The starting design is a 64-residue minibinder that lays its first and third helices against a largely helical face of HSCB from Hepatospora eriocheir. All structures and outcomes here are computed rather than measured, so any effect on binding may be mistaken.

Target sequence: MKENPFSVFKYQPEFKIDKNKLKKDYFKLIKSNHPDNLISYNTIDVSKINDAYKILNDDYLRANYLTKDLNNKYRNDNRNDLFLLECLEIESKINDGVNLDFIKRYLENKIEECKRNYKNISYFNKWTYYRNLLNKIS

Starting binder: SMTKEELINKFYDLMIAVVHGEGDASELLEEAKEVLEEIRAQVEGDDPDLEEAMETFEFIKANQ

Predicted structure:
């Protein structure tokens, strides 16, 4: 995303967001910036509206935007062998179809912990792994 | 049964699916119409949220 997604919606850059309001505001922007309804000199490209919505509606992408400068500055030297072994074990169980309901709940709980600590690069890095694992269950 | 707020959220999810090409537009629009009728059954008189949703529905339908 080349432009600040929060500024497209005239929101302050913060992690907490009302997703129902975001959906309504998305369609207000689409309608007011559609070629058939141009009534303002300050039009926004529809593709920019769509890209901004995609980022803001996804908790992970939204957090990634808010912390992008912090993430780019830190080295990945906090290797945690126990964490990586956990992820490999979970992935193996997912591939075998074992305990999927329990694993899904576990990953969701871990992701909530990462969300509460999204500014901490260690938690954000773990969120990336948990998100990828959760997506495999879908 | 779903609350008005839950139905409004479902409506906009269906409209997002239409705009993003995530499924059969005719089926999604028919489901969205049913959701709007359920909202109308729960409200009395003019409801600004329902009116806004109906305007959005007609706009998206006209652009399919």
């Amino acid at each position: 995303m080349k432009e600040n997604p929060f500024s497209v919606f005239k929101y302050q850059p913060e992690f907490k967001i009302d997703k129902n309001k975001l959906k309504k505001d998305y369609f207000k922007l689409i309608k007011s910036n559609h070629p058939d309804n141009l009534i303002s000199y300050n039009t926004i490209d529809v593709s920019k509206i769509n890209d901004a919505y995609k980022i803001l509606n996804d908790d992970y992408l939204r957090a990634n935007y808010l912390t992008k400068d912090l993430n780019n500055k830190y080295r990945n030297d906090n290797r945690n062998d126990l964490f990586l072994l956990e992820c490999l074990e979970i992935e193996s169980k997912i591939n075998d179809g074992v305990n999927l309901d329990f694993i899904k709940r576990y990953l969701e709980n871990k992701i909530e912990e990462c969300k509460r600590n999204y500014k901490n690069i260690s938690y954000f890095n773990k969120w990336t792994y948990y998100r990828n694992l959760l997506n495999k269950i879908s | 049964s779903m609350t008005k707020e839950e139905l409004i959220n479902k409506f906009y999810d269906l409209m997002i699916a239409v705009v993003h090409g995530e499924g059969d537009a005719s089926e999604l629009l028919e489901e969205a119409k049913e959701v709007l009728e359920e909202i109308r059954a729960q409200v009395e008189g003019d409801d600004p949220d329902l009116e806004e949703a109906m305007e959005t529905f007609e706009f998206i339908k006209a652009n399919q």

The binder's Y12, M15, I16, V19, T56 and I60 surround the target's F27, and its F59 rests on target K31 and H34. Binder D13, D49 and E52 form salt bridges with target K23, K24 and K28, while binder N9, H20 and N63 hydrogen-bond to target K23, Y26 and H34, respectively. Each round makes substitutions in the incumbent, the best binder so far.

What does D46Y do in a binder loop? It is predicted to be neutral, and the incumbent stays. Neither aspartate nor tyrosine keeps steady contact with the target, which probably explains the indifference.

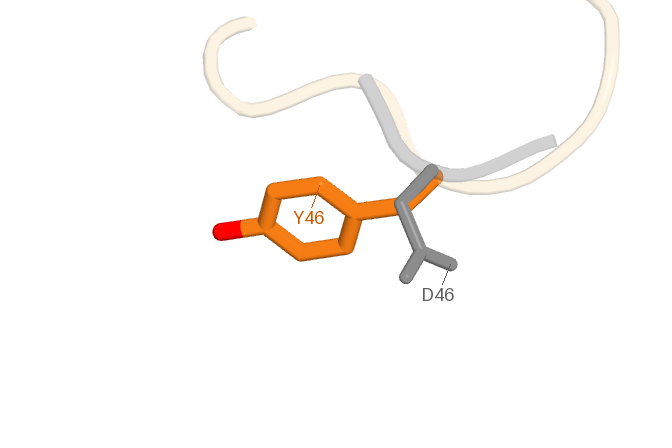
D46Y, with no target residue near enough to draw; close-ups show old side chains in gray, new ones in orange and target residues in blue. In every panel, a dashed line is a polar contact in that particular model; only those that persist from model to model count as bonds in the text.

How do F59P and N63H fare in helix 3? The pair scores below the incumbent and is dropped. Position 59 loses its hold on target K31 and H34, position 63 loses its hydrogen bond to H34, and the pose shifts. Proline may distort the helix, but the two effects cannot be separated.

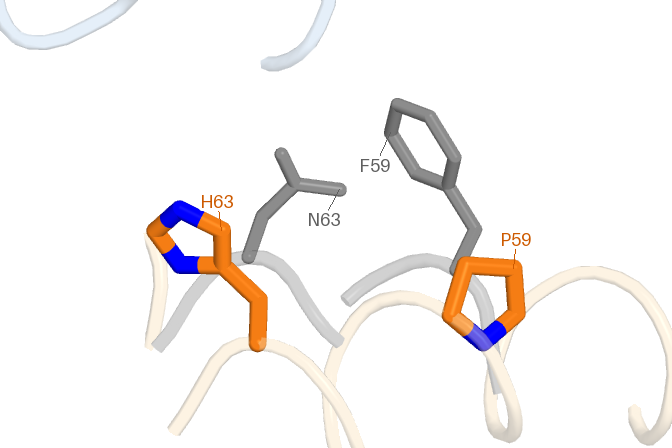
F59P and N63H, with the old binder laid onto the new pose and no target residue near enough to draw.

What follows from M15I and V19M in helix 1? The calculation strongly disfavors them. Isoleucine still touches target F27, and methionine reaches beyond it to Y26 and I30. However, binder I60 leaves F27, and binder Y12 and D49 disengage from target K24. Reshaping this cluster may unsettle the fit farther away.

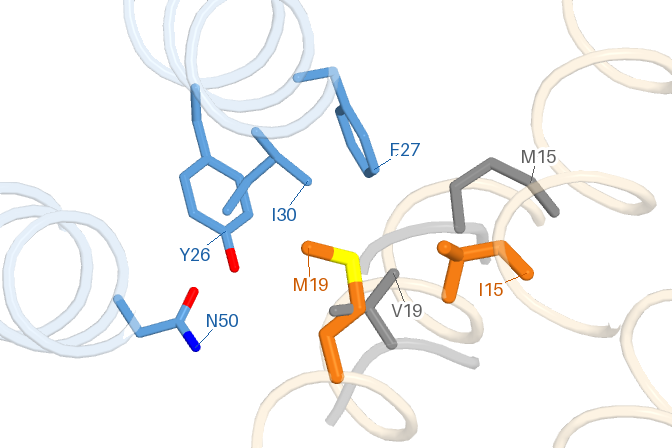
M15I and V19M near target Y26, F27, I30 and N50.

What about E22Q with N63R? This design scores above the incumbent and replaces it. Arginine trades asparagine's hydrogen bond for packing against target H34 and D36, plus a salt bridge to D36. Loop position 22 makes no steady contact in either form, so the long, positive arginine is the likelier cause, though it is not tested alone.

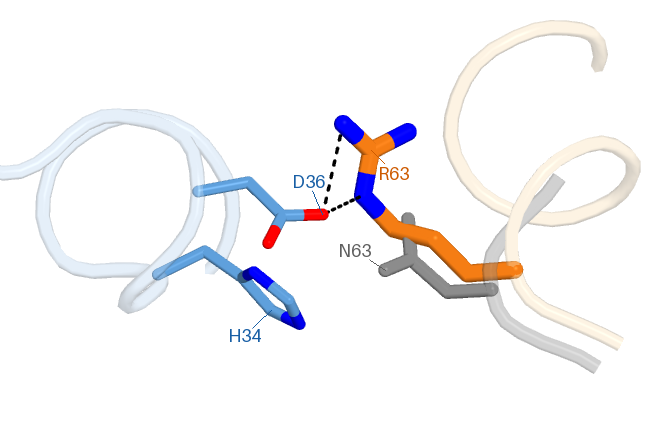
N63R beside target H34 and D36.

How does the model respond to Y12L and F59N? It finds the variant much less likely to bind. Leucine keeps tyrosine's partners, target K23, K24 and F27, but asparagine only grazes K31 and no longer reaches H34. Binder V19 also slips off F27. Losing either broad aromatic surface could be responsible.

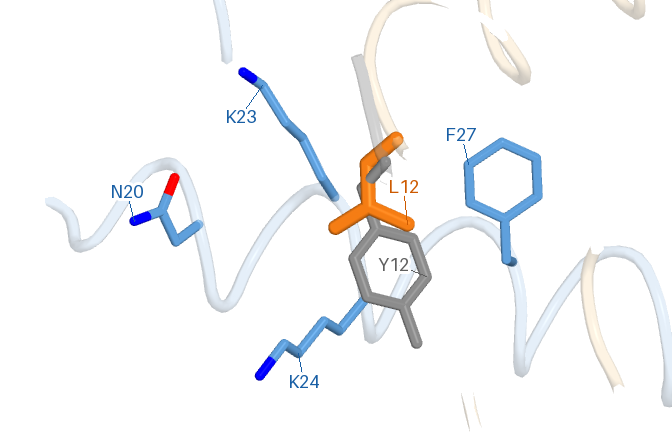
Y12L among target N20, K23, K24 and F27.

Where do I16Q and E52D leave the design? It is far inferior by the score. Glutamine hydrogen-bonds to target Y53 but gives up isoleucine's packing on Y26 and F27, and binder H20 loses its grip on Y26 and Y53. Aspartate preserves the salt bridge to target K28, so suspicion falls on putting a polar group into an aromatic patch.

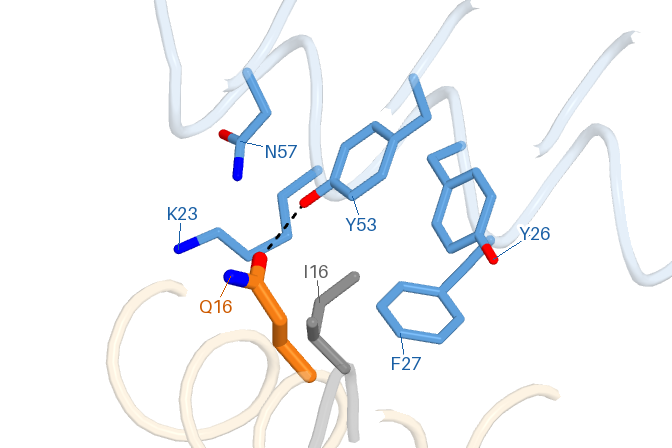
I16Q near target K23, Y26, F27 and Y53.

What happens with M15Y? It is predicted to be severely deleterious. Methionine lies against target F27, whereas with tyrosine the model cannot place the binder reliably. A rigid ring may not fit where a flexible chain does, but there are no dependable contacts to confirm this.

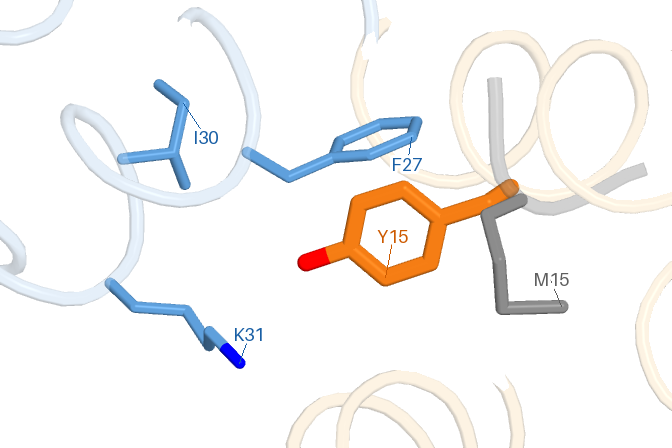
M15Y near target F27, I30 and K31.

How do N9D and F59Y compare with the incumbent? They score below it. Aspartate exchanges asparagine's contacts with target N20 for a salt bridge to K23, while tyrosine keeps target K31 but loses H34. The new charge pair does not bring a net gain, and either substitution might be at fault.

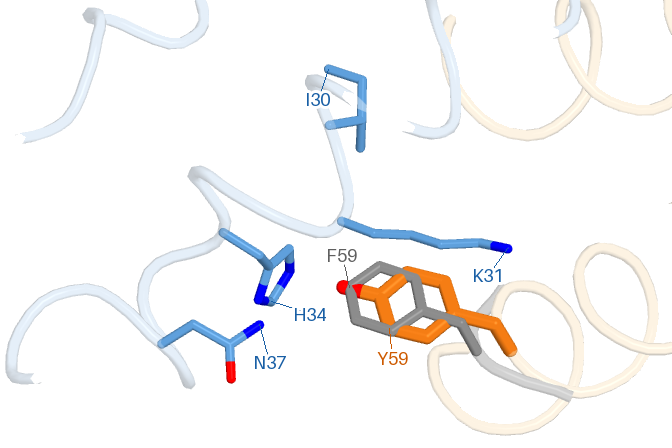
F59Y near target I30, K31, H34 and N37.

What is the effect of N9S with H20Y? The calculation disfavors the combination. Serine hydrogen-bonds to target N20 and K23. Binder histidine 20 bonds to target Y26 and packs against Y53, but tyrosine merely brushes those residues and N50. That loose fit is a plausible cause, although serine may contribute.

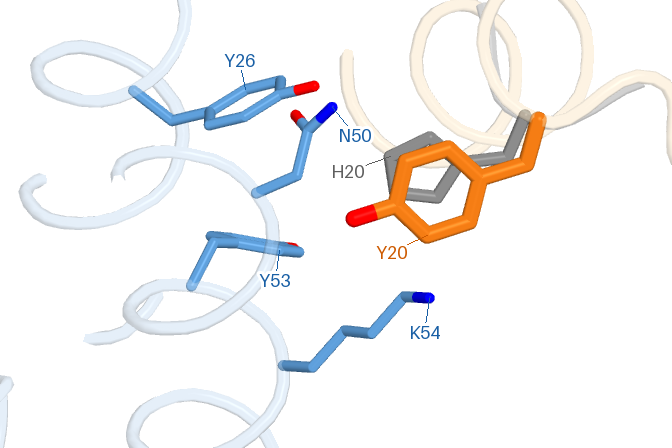
H20Y near target Y26, N50, Y53 and K54.

And H20F on its own? It is superior by the score, and the new incumbent carries it along with E22Q and N63R. Phenylalanine gives up the hydrogen bond but settles against target Y26, N50, Y53 and K54, while binder V19 gains contact with Y26. A nonpolar ring seems to suit this site, where tyrosine's extra hydroxyl may prevent close seating.

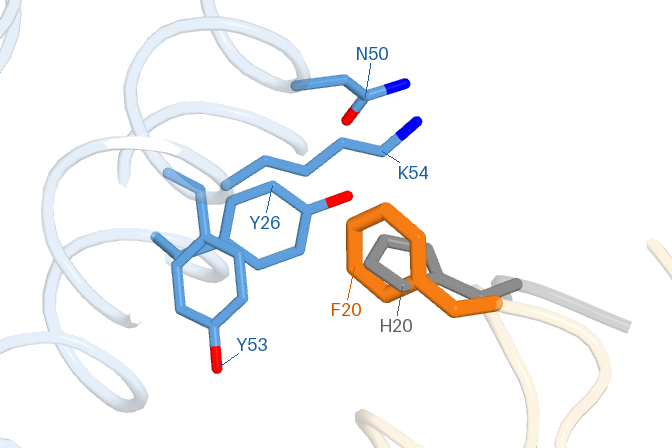
H20F among target Y26, N50, Y53 and K54.

What comes of V19I and F59I? The variant is less likely to bind, by the model. Both isoleucines keep their predecessors' target partners, Y26 and F27 for position 19, and K31 and H34 for position 59. Along helix 1, however, N9, Y12 and I16 lose target N20, K24 and K23, respectively. The local contacts do not reveal which substitution matters.

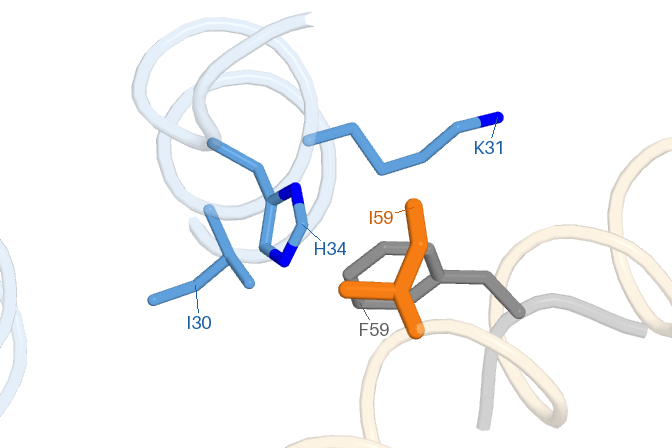
F59I near target I30, K31 and H34.

How is V19L judged? It is predicted to be deleterious. Valine touches both target Y26 and F27, leucine only Y26, and the neighboring binder F20 loses target N50. Every larger residue tried at position 19 appears in a lower-scoring design, suggesting that space is tight.

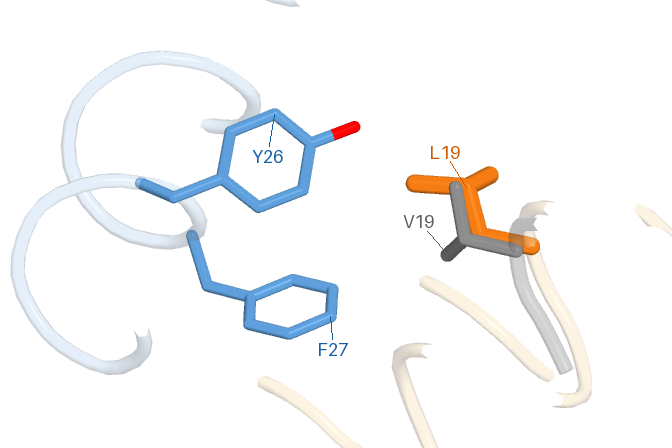
V19L beside target Y26 and F27.

What does E52M do in helix 3? It scores about level with the incumbent, which is retained. Methionine packs against target K28 as glutamate does, but cannot form the salt bridge. That charge pair apparently adds little, or nonpolar contact makes up for it.

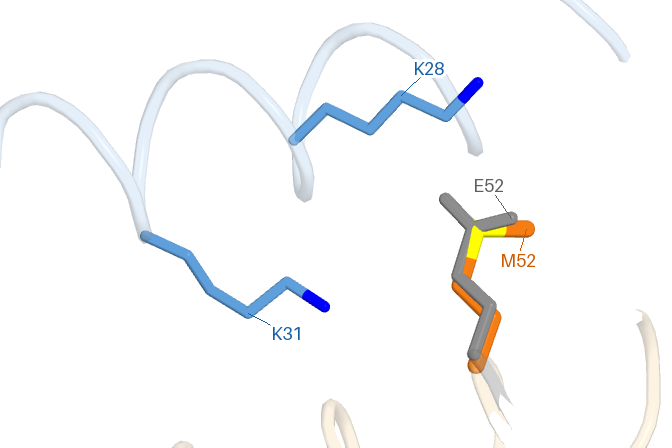
E52M near target K28 and K31.

How does N9T turn out? The calculation shows no real preference, so asparagine stays. Threonine maintains the packing against target N20 and adds a hydrogen bond, which may be worth little where water can compete for it.

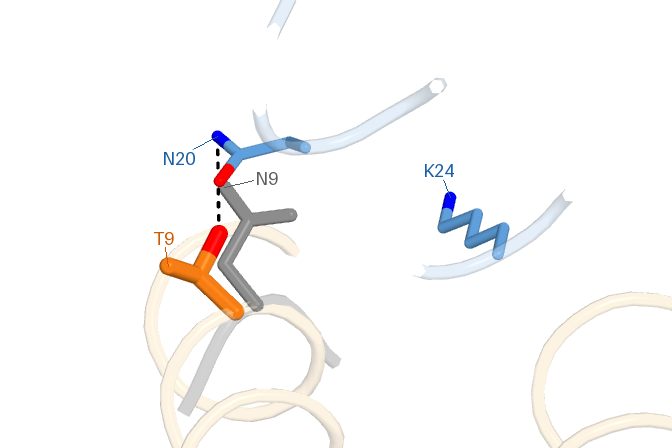
N9T near target N20 and K24.

What about E52D by itself? It is predicted to be neutral and is not adopted. The shorter acid loses both packing and salt bridge with target K28, and only skims K31. This suggests that the bridge is dispensable, and points further to I16Q as the trouble in the earlier pair.

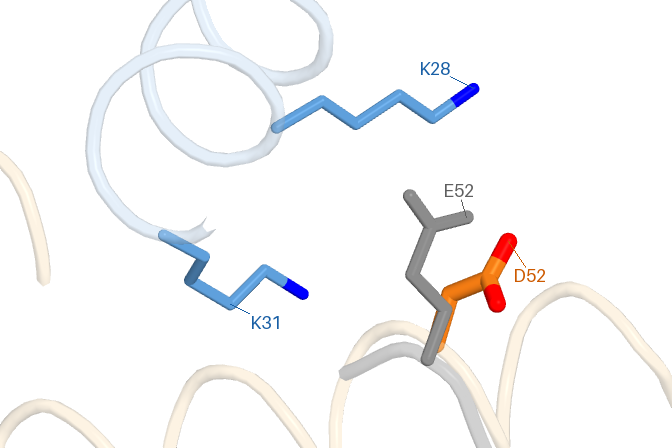
E52D near target K28 and K31.

What results from I16W? It scores far below the incumbent. Tryptophan still meets target K23, F27 and Y53 but loses Y26. Binder V19 also leaves Y26, and binder F20 comes away from target N50 and Y53. The bulky ring probably pries its neighbors off the surface.

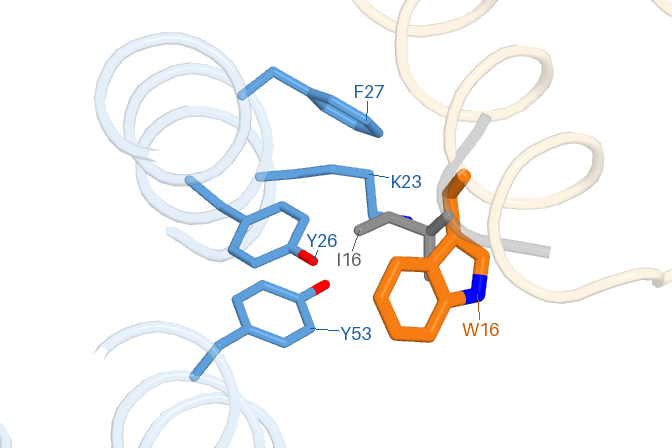
I16W among target K23, Y26, F27 and Y53.

The best design overall carries H20F, E22Q and N63R. It scores far above the start, and its interface is predicted with confidence.

Final binder: SMTKEELINKFYDLMIAVVFGQGDASELLEEAKEVLEEIRAQVEGDDPDLEEAMETFEFIKARQ

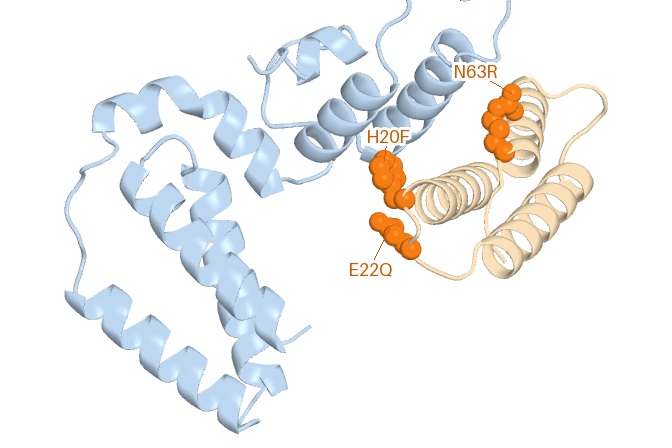
The final complex, with the target in pale blue, the binder in pale orange and side chains that differ from the start as orange spheres.

The predictions favor a snug nonpolar face against the target's Y26, F27 and Y53. On binder helix 1, that means flexible methionine at 15, medium-sized isoleucine at 16, compact valine at 19 and phenylalanine at 20. On helix 3, they favor phenylalanine at 59 against target K31 and H34, and arginine at 63 reaching target D36. Evidence for those two, and for keeping binder Y12, comes only from paired substitutions. Binder D13, T56 and I60 also contact the target but are untested.

Binder positions 9, 46 and 52 tolerate the single substitutions tried, and an extra polar contact is no guarantee of a predicted gain. The calculations argue against added bulk at 15, 16 or 19, a polar side chain at 16 and probably tyrosine at 20 or proline in helix 3.